Designing a nanobody against a bacterial blue copper protein

A histidine flanked by two prolines sits in a surface loop of the target, a bacterial blue (type 1) copper domain-containing protein. It offers a ring that can both pack and form hydrogen bonds, surrounded by aromatic, aliphatic and charged neighbors. The binder is a nanobody (VHH) of 119 residues. Every structure and binding outcome described here is computed, and none is measured.

Target sequence: METSMSTETQEAPAASTETLVATDDSASMSEGAEVEIEDFAYVSAAITIKVGTTVTWTNKDSVRHTVSSDTGLFESGLFGKGESFSHTFTEAGTFTYHCAPHPYMKGTVIVE

Starting nanobody: EVQLQESGGGLVQAGGSLRLSCAASGRTFRLYIMGWFRQAPGKEREFVAEIILIDGATYYADSVKGRFTISRDNAKNTVYLQMNSLKPEDTAVYYCAAGFRDERPFAYWGQGTQVTVSS

Here is the predicted structure of the unmutated complex.
């Protein structure tokens, strides 16, 4: 149950994937944004996106991490080096998240 | 000052067991996140296991899950790594590492202890 691939706002905790694969790193489509996980940090820790944007997190650390919504709206489960998690934000708002085993790691997605 | 001292490394035959110990000092023990990493010659250091001492949660690398167990003794301010069913590919220098939940994890490192698994 640790893998969340939600693509709809109503399925925030479930991992509904709107992209079939967690491989592409491109924010060039203006509909995607990328966040790297490196050195126990989300990079960038805060991003601003438009409604409908898919954000993809890619873990660069050898330690496994999660992308866990502070309110339970999305949850990646643990994923390892080179693996990715994606979530599409379909409602405006401010969405904070953390790494479950390492809550020092905090991030924010601002959706407008 | 946080200090970490590993012990328990050595030579063991494949299929055997070892228990590593890491004694921690300098801060209140239950506030630590503690873990083990290992580095084989010519390879990057890799995560092995972690324990969050305040709540006892544990996490493992896939390569050791089911064979290794991380545990603690709060009275001795010590974390253990029980390594069972050892394989030659487990040969590495094992490092104890520590940090805190509200700070950067794994900011403090021990000197390492050699584990060698002979076939």
């Amino acid at each position: 149950m640790e893998t969340s691939m939600s693509t709809e706002t109503q399925e925030a905790p479930a991992a509904s994937t709107e992209t079939l694969v967690a491989t592409d790193d491109s924010a060039s489509m203006s509909e995607g944004a990328e966040v790297e996980i490196e050195d126990f940090a989300y990079v960038s820790a805060a991003i601003t996106i438009k409604v409908g944007t898919t954000v993809t997190w890619t873990n660069k650390d050898s330690v496994r991490h999660t992308v866990s919504s502070d309110t339970g709206l999305f949850e990646s489960g643990l994923f390892g080096k080179g693996e990715s998690f994606s979530h599409t934000f379909t409602e405006a708002g401010t969405f904070t998240y953390h790494c479950a085993p390492h809550p020092y790691m905090k991030g924010t997605v601002i959706v407008e | 000052e946080v200090q970490l001292q590993e012990s328990g490394g050595g030579l063991v035959q494949a299929g055997g067991s070892l228990r590593l110990s890491c004694a921690a000092s300098g801060r209140t023990f239950r506030l630590y996140i503690m873990g083990w990493f290992r580095q084989a010659p010519g390879k990057e250091r890799e995560f092995v296991a972690e324990i969050i001492l305040i709540d006892g949660a544990t996490y493992y690398a896939d390569s050791v899950k089911g064979r290794f167990t991380i545990s603690r003794d709060n009275a001795k301010n010590t974390v253990y790594l029980q390594m069972n069913s050892l394989k030659p590919e487990d040969t590495a220098v094992y490092y104890c590492a520590a940090g805190f939940r509200d700070e950067r994890p794994f900011a403090y490192w021990g000197q390492g202890t050699q584990v060698t698994v002979s076939s």

Residues are numbered sequentially along each chain, not by an antibody scheme. In the starting model, the nanobody's third binding loop, CDR3, lies across the target's Phe40, His102, Pro103 and Tyr104. CDR2 meets the target's Leu78, Pro101 and His102. From the nanobody framework, Phe37 and Phe47 rest on target Val63, while Asp62 pairs with target Arg64. Each round mutates the working design, the best nanobody so far, and is judged against it.

Round 1 changes Pro105 to Ile in CDR3, and the variant is predicted to bind much more weakly. The proline nestles against three target rings, Phe40, His102 and Tyr104. With isoleucine, the nanobody cannot be placed reliably on the target, so there are no new contacts to inspect. Proline is compact and restricts its own backbone, and either property could matter here.

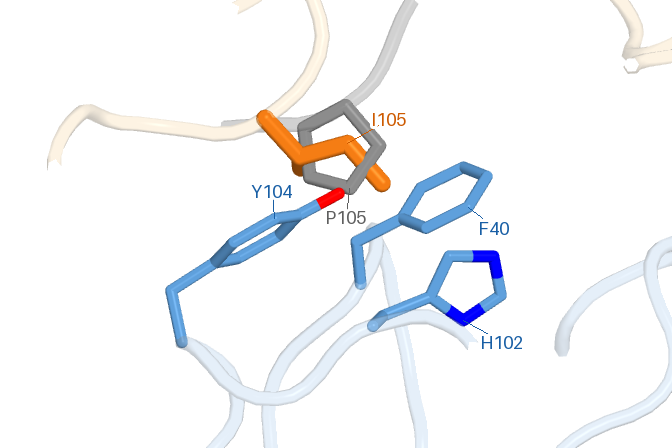
Pro105 to Ile beside target Phe40, His102 and Tyr104, with the old side chain in gray, the new one in orange and target residues in blue. The close-ups each come from a single predicted structure, whose polar contacts are dashed; the discussion ignores those that don't recur across predictions.

Round 2 tries Pro105 to Gln. Predicted affinity is far lower, and no dependable complex emerges. A flexible, polar side chain apparently replaces the proline among the target's rings no better than a branched, hydrophobic one.

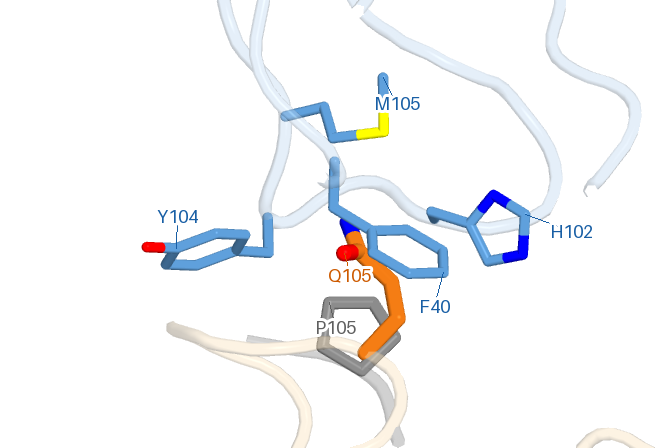
Pro105 to Gln, overlaid on the earlier pose near target Phe40, His102 and Tyr104.

In round 3, the CDR3 mutation Glu103 to Val is predicted to improve binding. Both side chains only graze target Tyr104, and the contacts that change lie elsewhere. Nanobody Tyr32 gains a hydrogen bond to the backbone of target Pro101 and settles against target Pro103, while nanobody Arg101 loses its backbone hydrogen bond with target Tyr104. The loops may have shifted to a better fit, and shedding a negative charge may also help against this acidic target. Val103 enters the working design.

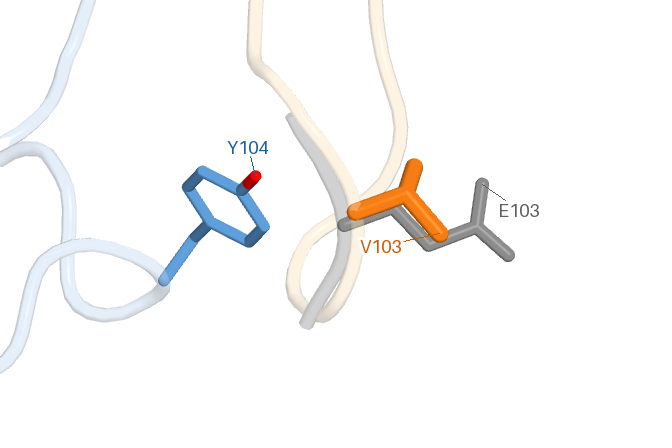
Glu103 to Val next to target Tyr104.

Round 4 shortens Ile33 to Ala in CDR1, which is computed to be unfavorable. Isoleucine brushes target His102, whereas alanine keeps no consistent contact with the target. The larger side chain may fill space beside the histidine or support neighboring nanobody residues, and it stays.

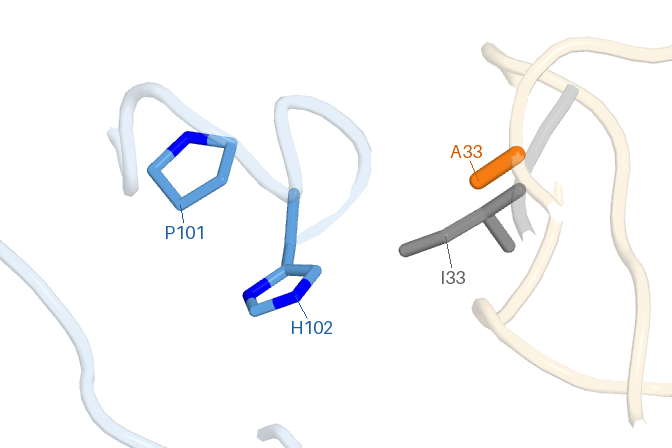
Ile33 to Ala with target Pro101 and His102.

Round 5 combines Ile33 to Leu, Arg101 to Pro and Pro105 to Ala. Together they are predicted to impair binding severely. The original residues touch the target's histidine loop, with nanobody Arg101 lying against target Pro103, and the variant has no trustworthy placement. Losing Pro105 is a plausible cause given the earlier rounds, but the three effects cannot be separated.

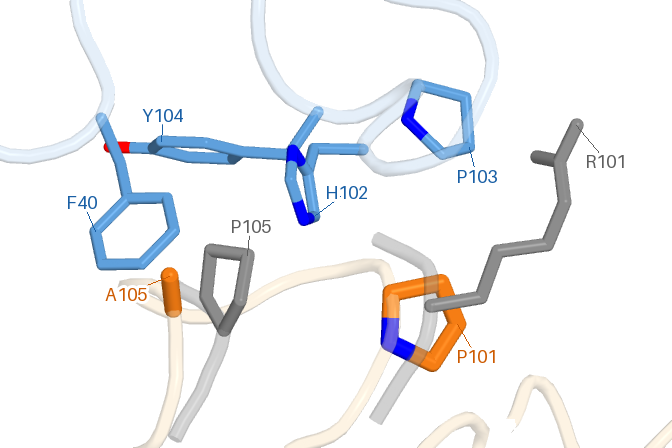
Pro105 to Ala and Arg101 to Pro, superimposed on the earlier pose by target Phe40, His102, Pro103 and Tyr104.

Round 6 turns to CDR2 with Glu50 to Phe, and predicted affinity is much lower. The glutamate both hydrogen bonds to target His102 and packs against it. Phenylalanine cannot make that bond and needs more room, which may be why the model no longer finds a convincing complex. The working design keeps Glu50.

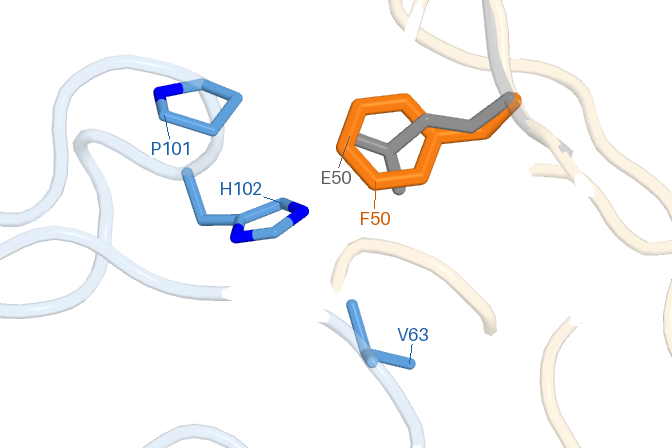
Glu50 to Phe, placed on the earlier pose near target Val63, Pro101 and His102.

With Arg104 to Phe in CDR3, the round 7 variant is predicted to bind more weakly. Arginine does two jobs, forming a salt bridge with target Asp39 and lying against target Phe40 and Tyr104. Phenylalanine keeps only the Tyr104 contact. Packing is also lost between nanobody Phe37 and target Val63, and between nanobody Pro105 and target His102. This suggests that the charge pair helps seat the wider interface, and the mutation is dropped.

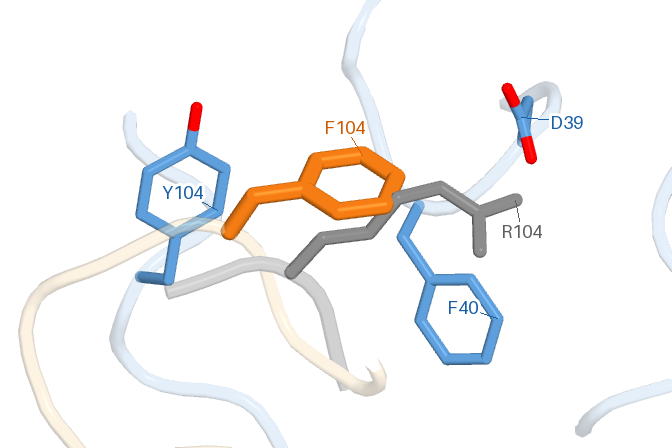
Arg104 to Phe among target Asp39, Phe40 and Tyr104.

Round 8 brings together Ile33 to Met, Tyr59 to Ile and Arg104 to Lys. This nanobody is predicted to bind more tightly. Met33 lightly touches target Pro101 as well as His102. In CDR2, Ile59 keeps the tyrosine's contacts with target Leu78 and Pro101 and adds one with target Arg64. Lys104, another long, positive side chain, preserves the salt bridge to target Asp39 and the packing against target Phe40 and Tyr104. No single mutation can take the credit, and all three are carried forward.

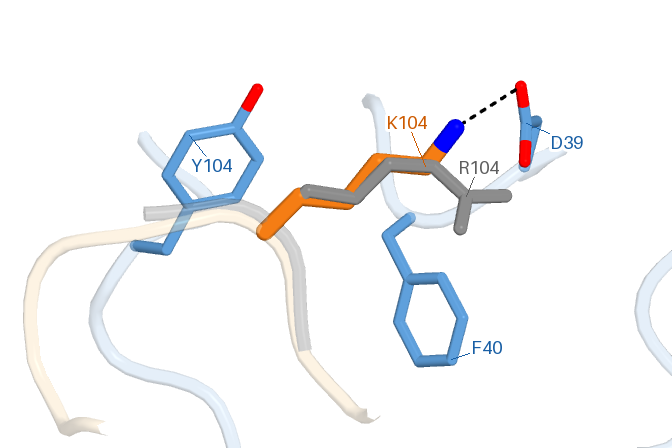
Arg104 to Lys alongside target Asp39, Phe40 and Tyr104.

Round 9 changes Val103 to Arg, and predicted affinity is higher. Arginine, like valine, merely skims target Tyr104, so direct contacts do not explain the gain. The progression from glutamate through valine to arginine would fit a longer-range attraction to the negatively charged target, though that is an inference. The working design now carries Arg103.

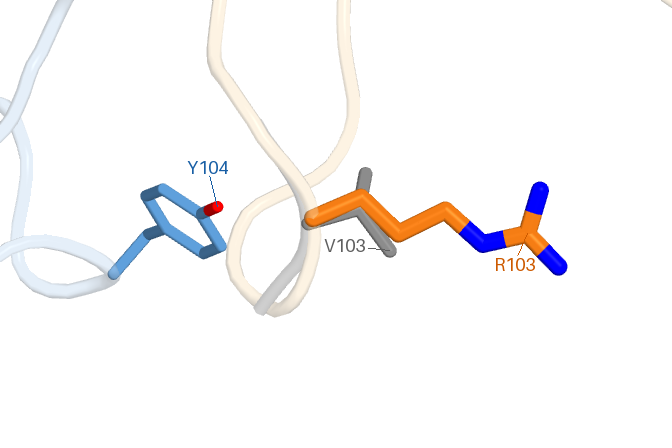
Val103 to Arg near target Tyr104.

Round 10 makes the mutations Glu50 to His, Arg101 to Gln and Lys104 to Val, a set computed to be strongly unfavorable. It replaces the nanobody's partners for target His102, Pro103 and Asp39 at once, and the binding geometry becomes uncertain. Valine cannot form a salt bridge, but how much of the loss comes from that is unknown.

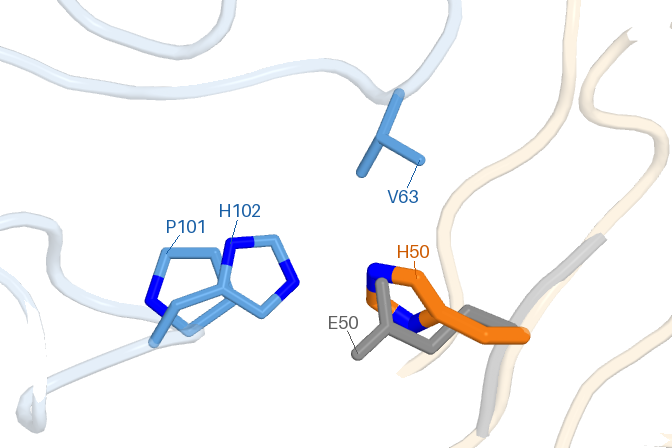
Glu50 to His, overlaid on the earlier pose with target Val63, Pro101 and His102.

Round 11 tests Glu50 to Ser, Arg101 to Met and Lys104 to Ile. The result is predicted to bind far more weakly, again without a credible placement. Serine may be too short to reach target His102, and isoleucine offers target Asp39 no countercharge, although neither mutation is tested alone. The working design retains all three charged residues.

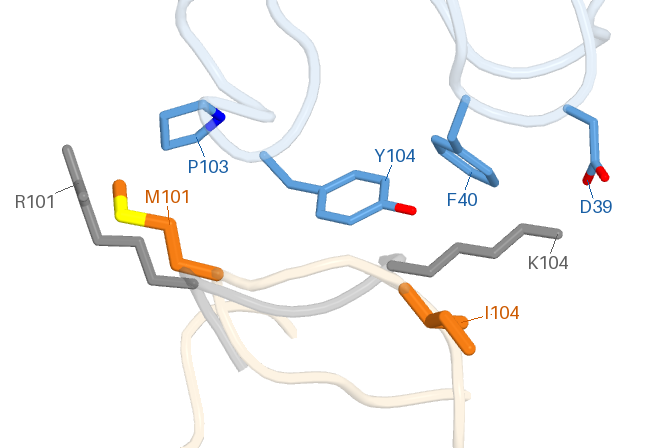
Lys104 to Ile and Arg101 to Met, set on the earlier pose beside target Asp39, Phe40, Pro103 and Tyr104.

In round 12, Pro105 to Leu is predicted to impair binding greatly. Leucine is hydrophobic enough to suit the target's Phe40 and Tyr104, yet the model cannot settle on a complex. As with isoleucine, a greasy side chain seems unable to stand in for the proline's shape or its hold on the loop.

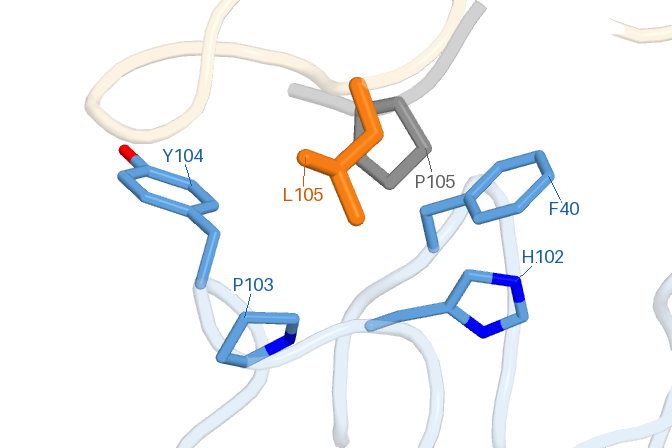
Pro105 to Leu, superimposed on the earlier pose among target Phe40, His102, Pro103 and Tyr104.

Round 13 returns Ile59 to Tyr and adds Arg103 to Met and Pro105 to Ile. Predicted affinity is much lower, and the variant's contacts cannot be read with confidence. Tyr59 was compatible with a defined complex in earlier designs, and position 103 hardly meets the target. Suspicion therefore falls mainly on removing the proline from the target's rings, since that mutation was very costly alone.

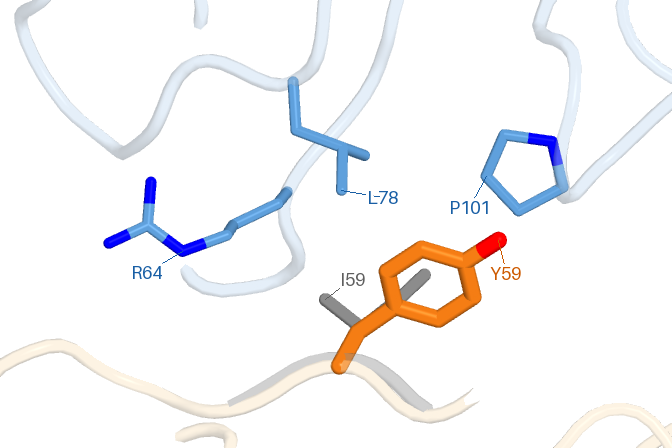
Ile59 to Tyr, placed on the earlier pose next to target Arg64, Leu78 and Pro101.

Round 14 changes Arg101 to Val in CDR3, and the mutation is computed to be unfavorable. Both side chains rest against target Pro103, so the contacts give no clear reason. The arginine's length or positive charge may contribute, and it remains in the working design.

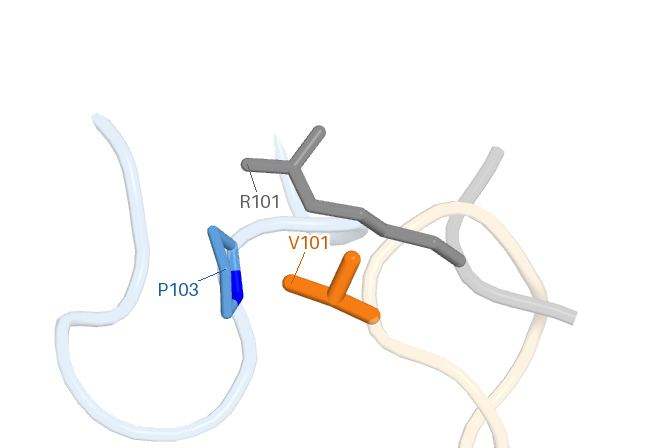
Arg101 to Val beside target Pro103.

In round 15, a nanobody with Phe106 to Leu is predicted to bind much more weakly. This CDR3 phenylalanine leans against target Phe40, and with leucine no reliable arrangement is found. Both residues are hydrophobic, so the broad, flat ring probably matters, whether for meeting the target or for bracing the loop.

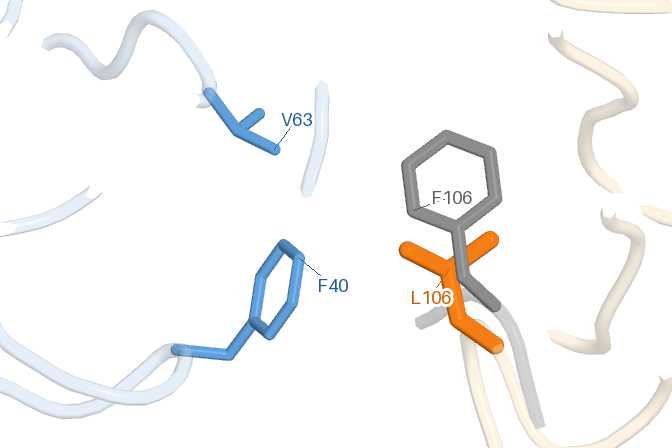
Phe106 to Leu, overlaid on the earlier pose near target Phe40 and Val63.

Round 16 combines Glu50 to Arg, Lys104 to Phe and Pro105 to Phe, which are predicted to impair binding sharply. They reverse the charge beside target His102, remove the partner of target Asp39 and put a bulky ring where the proline sat. With no well-defined complex to examine, any or all could be responsible. The working design is unchanged.

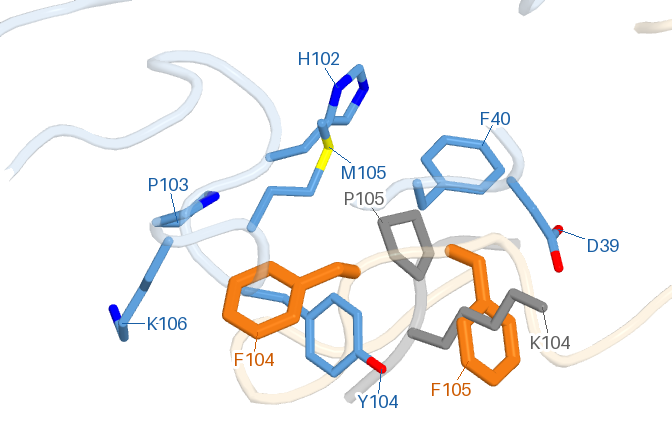
Lys104 to Phe and Pro105 to Phe, set on the earlier pose by target Asp39, Phe40, His102 and Tyr104.

Round 17 exchanges Ile59 to Leu in CDR2. Predicted affinity is far lower. Leucine still meets target Leu78 and Pro101 but loses the contact with target Arg64, and nanobody Glu50 stops packing against target His102. Tyrosine also lacked the Arg64 contact, so that loss may not be the whole explanation. Leucine and isoleucine differ only in branching, which suggests that shape here influences how CDR2 sits against the histidine. Ile59 is kept.

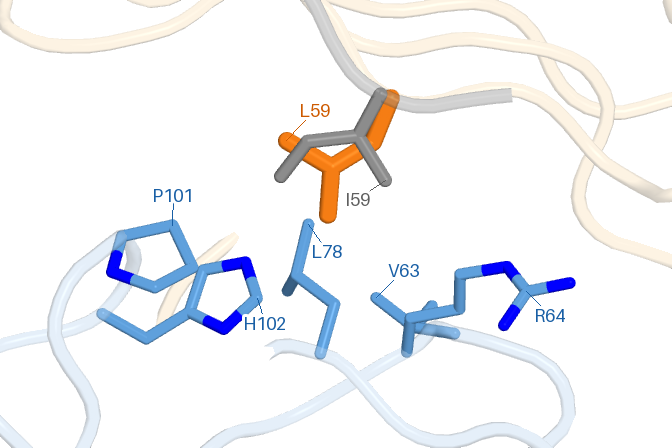
Ile59 to Leu with target Val63, Arg64, Leu78, Pro101 and His102.

The best design overall is the one reached in round 9. It differs from the start by Ile33 to Met, Tyr59 to Ile, Glu103 to Arg and Arg104 to Lys. It is predicted to bind much more tightly than the starting nanobody, and its interface is modelled with confidence.

Final nanobody: EVQLQESGGGLVQAGGSLRLSCAASGRTFRLYMMGWFRQAPGKEREFVAEIILIDGATIYADSVKGRFTISRDNAKNTVYLQMNSLKPEDTAVYYCAAGFRDRKPFAYWGQGTQVTVSS

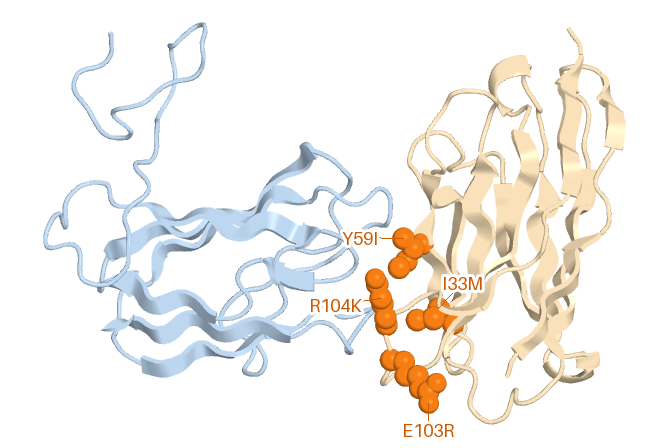
The whole final complex, with the target in pale blue, the nanobody in pale orange and side chains that differ from the start as orange spheres.

The predictions favor a binder that closely surrounds the target's His102 and the neighboring Phe40 and Tyr104. On the nanobody, that means proline at 105 against all three rings, phenylalanine at 106 against Phe40, and glutamate at 50 to hydrogen bond with the histidine. Nanobody position 104 is best served by lysine or arginine, which can pack while pairing with target Asp39.

Around that center, the models favor isoleucine over leucine at nanobody position 59, something larger than alanine at 33, and arginine at 101 and 103. Nanobody Tyr32 bonds to the backbone of target Pro101. The framework also takes part, with Phe37 and Phe47 covering target Val63, backbone hydrogen bonds reaching target Ser62 and Arg64, and nanobody Asp62 pairing with that arginine despite lying near the like-charged target Glu83. Neither Tyr32 nor these framework residues are tested by mutation.

The predictions argue against replacing the nanobody's Pro105, trading its charged contacts for hydrophobic bulk, or leaving an acidic residue at its position 103. They also caution against treating hydrophobic side chains as interchangeable, since leucine at nanobody position 59, 105 or 106 carries a large predicted cost.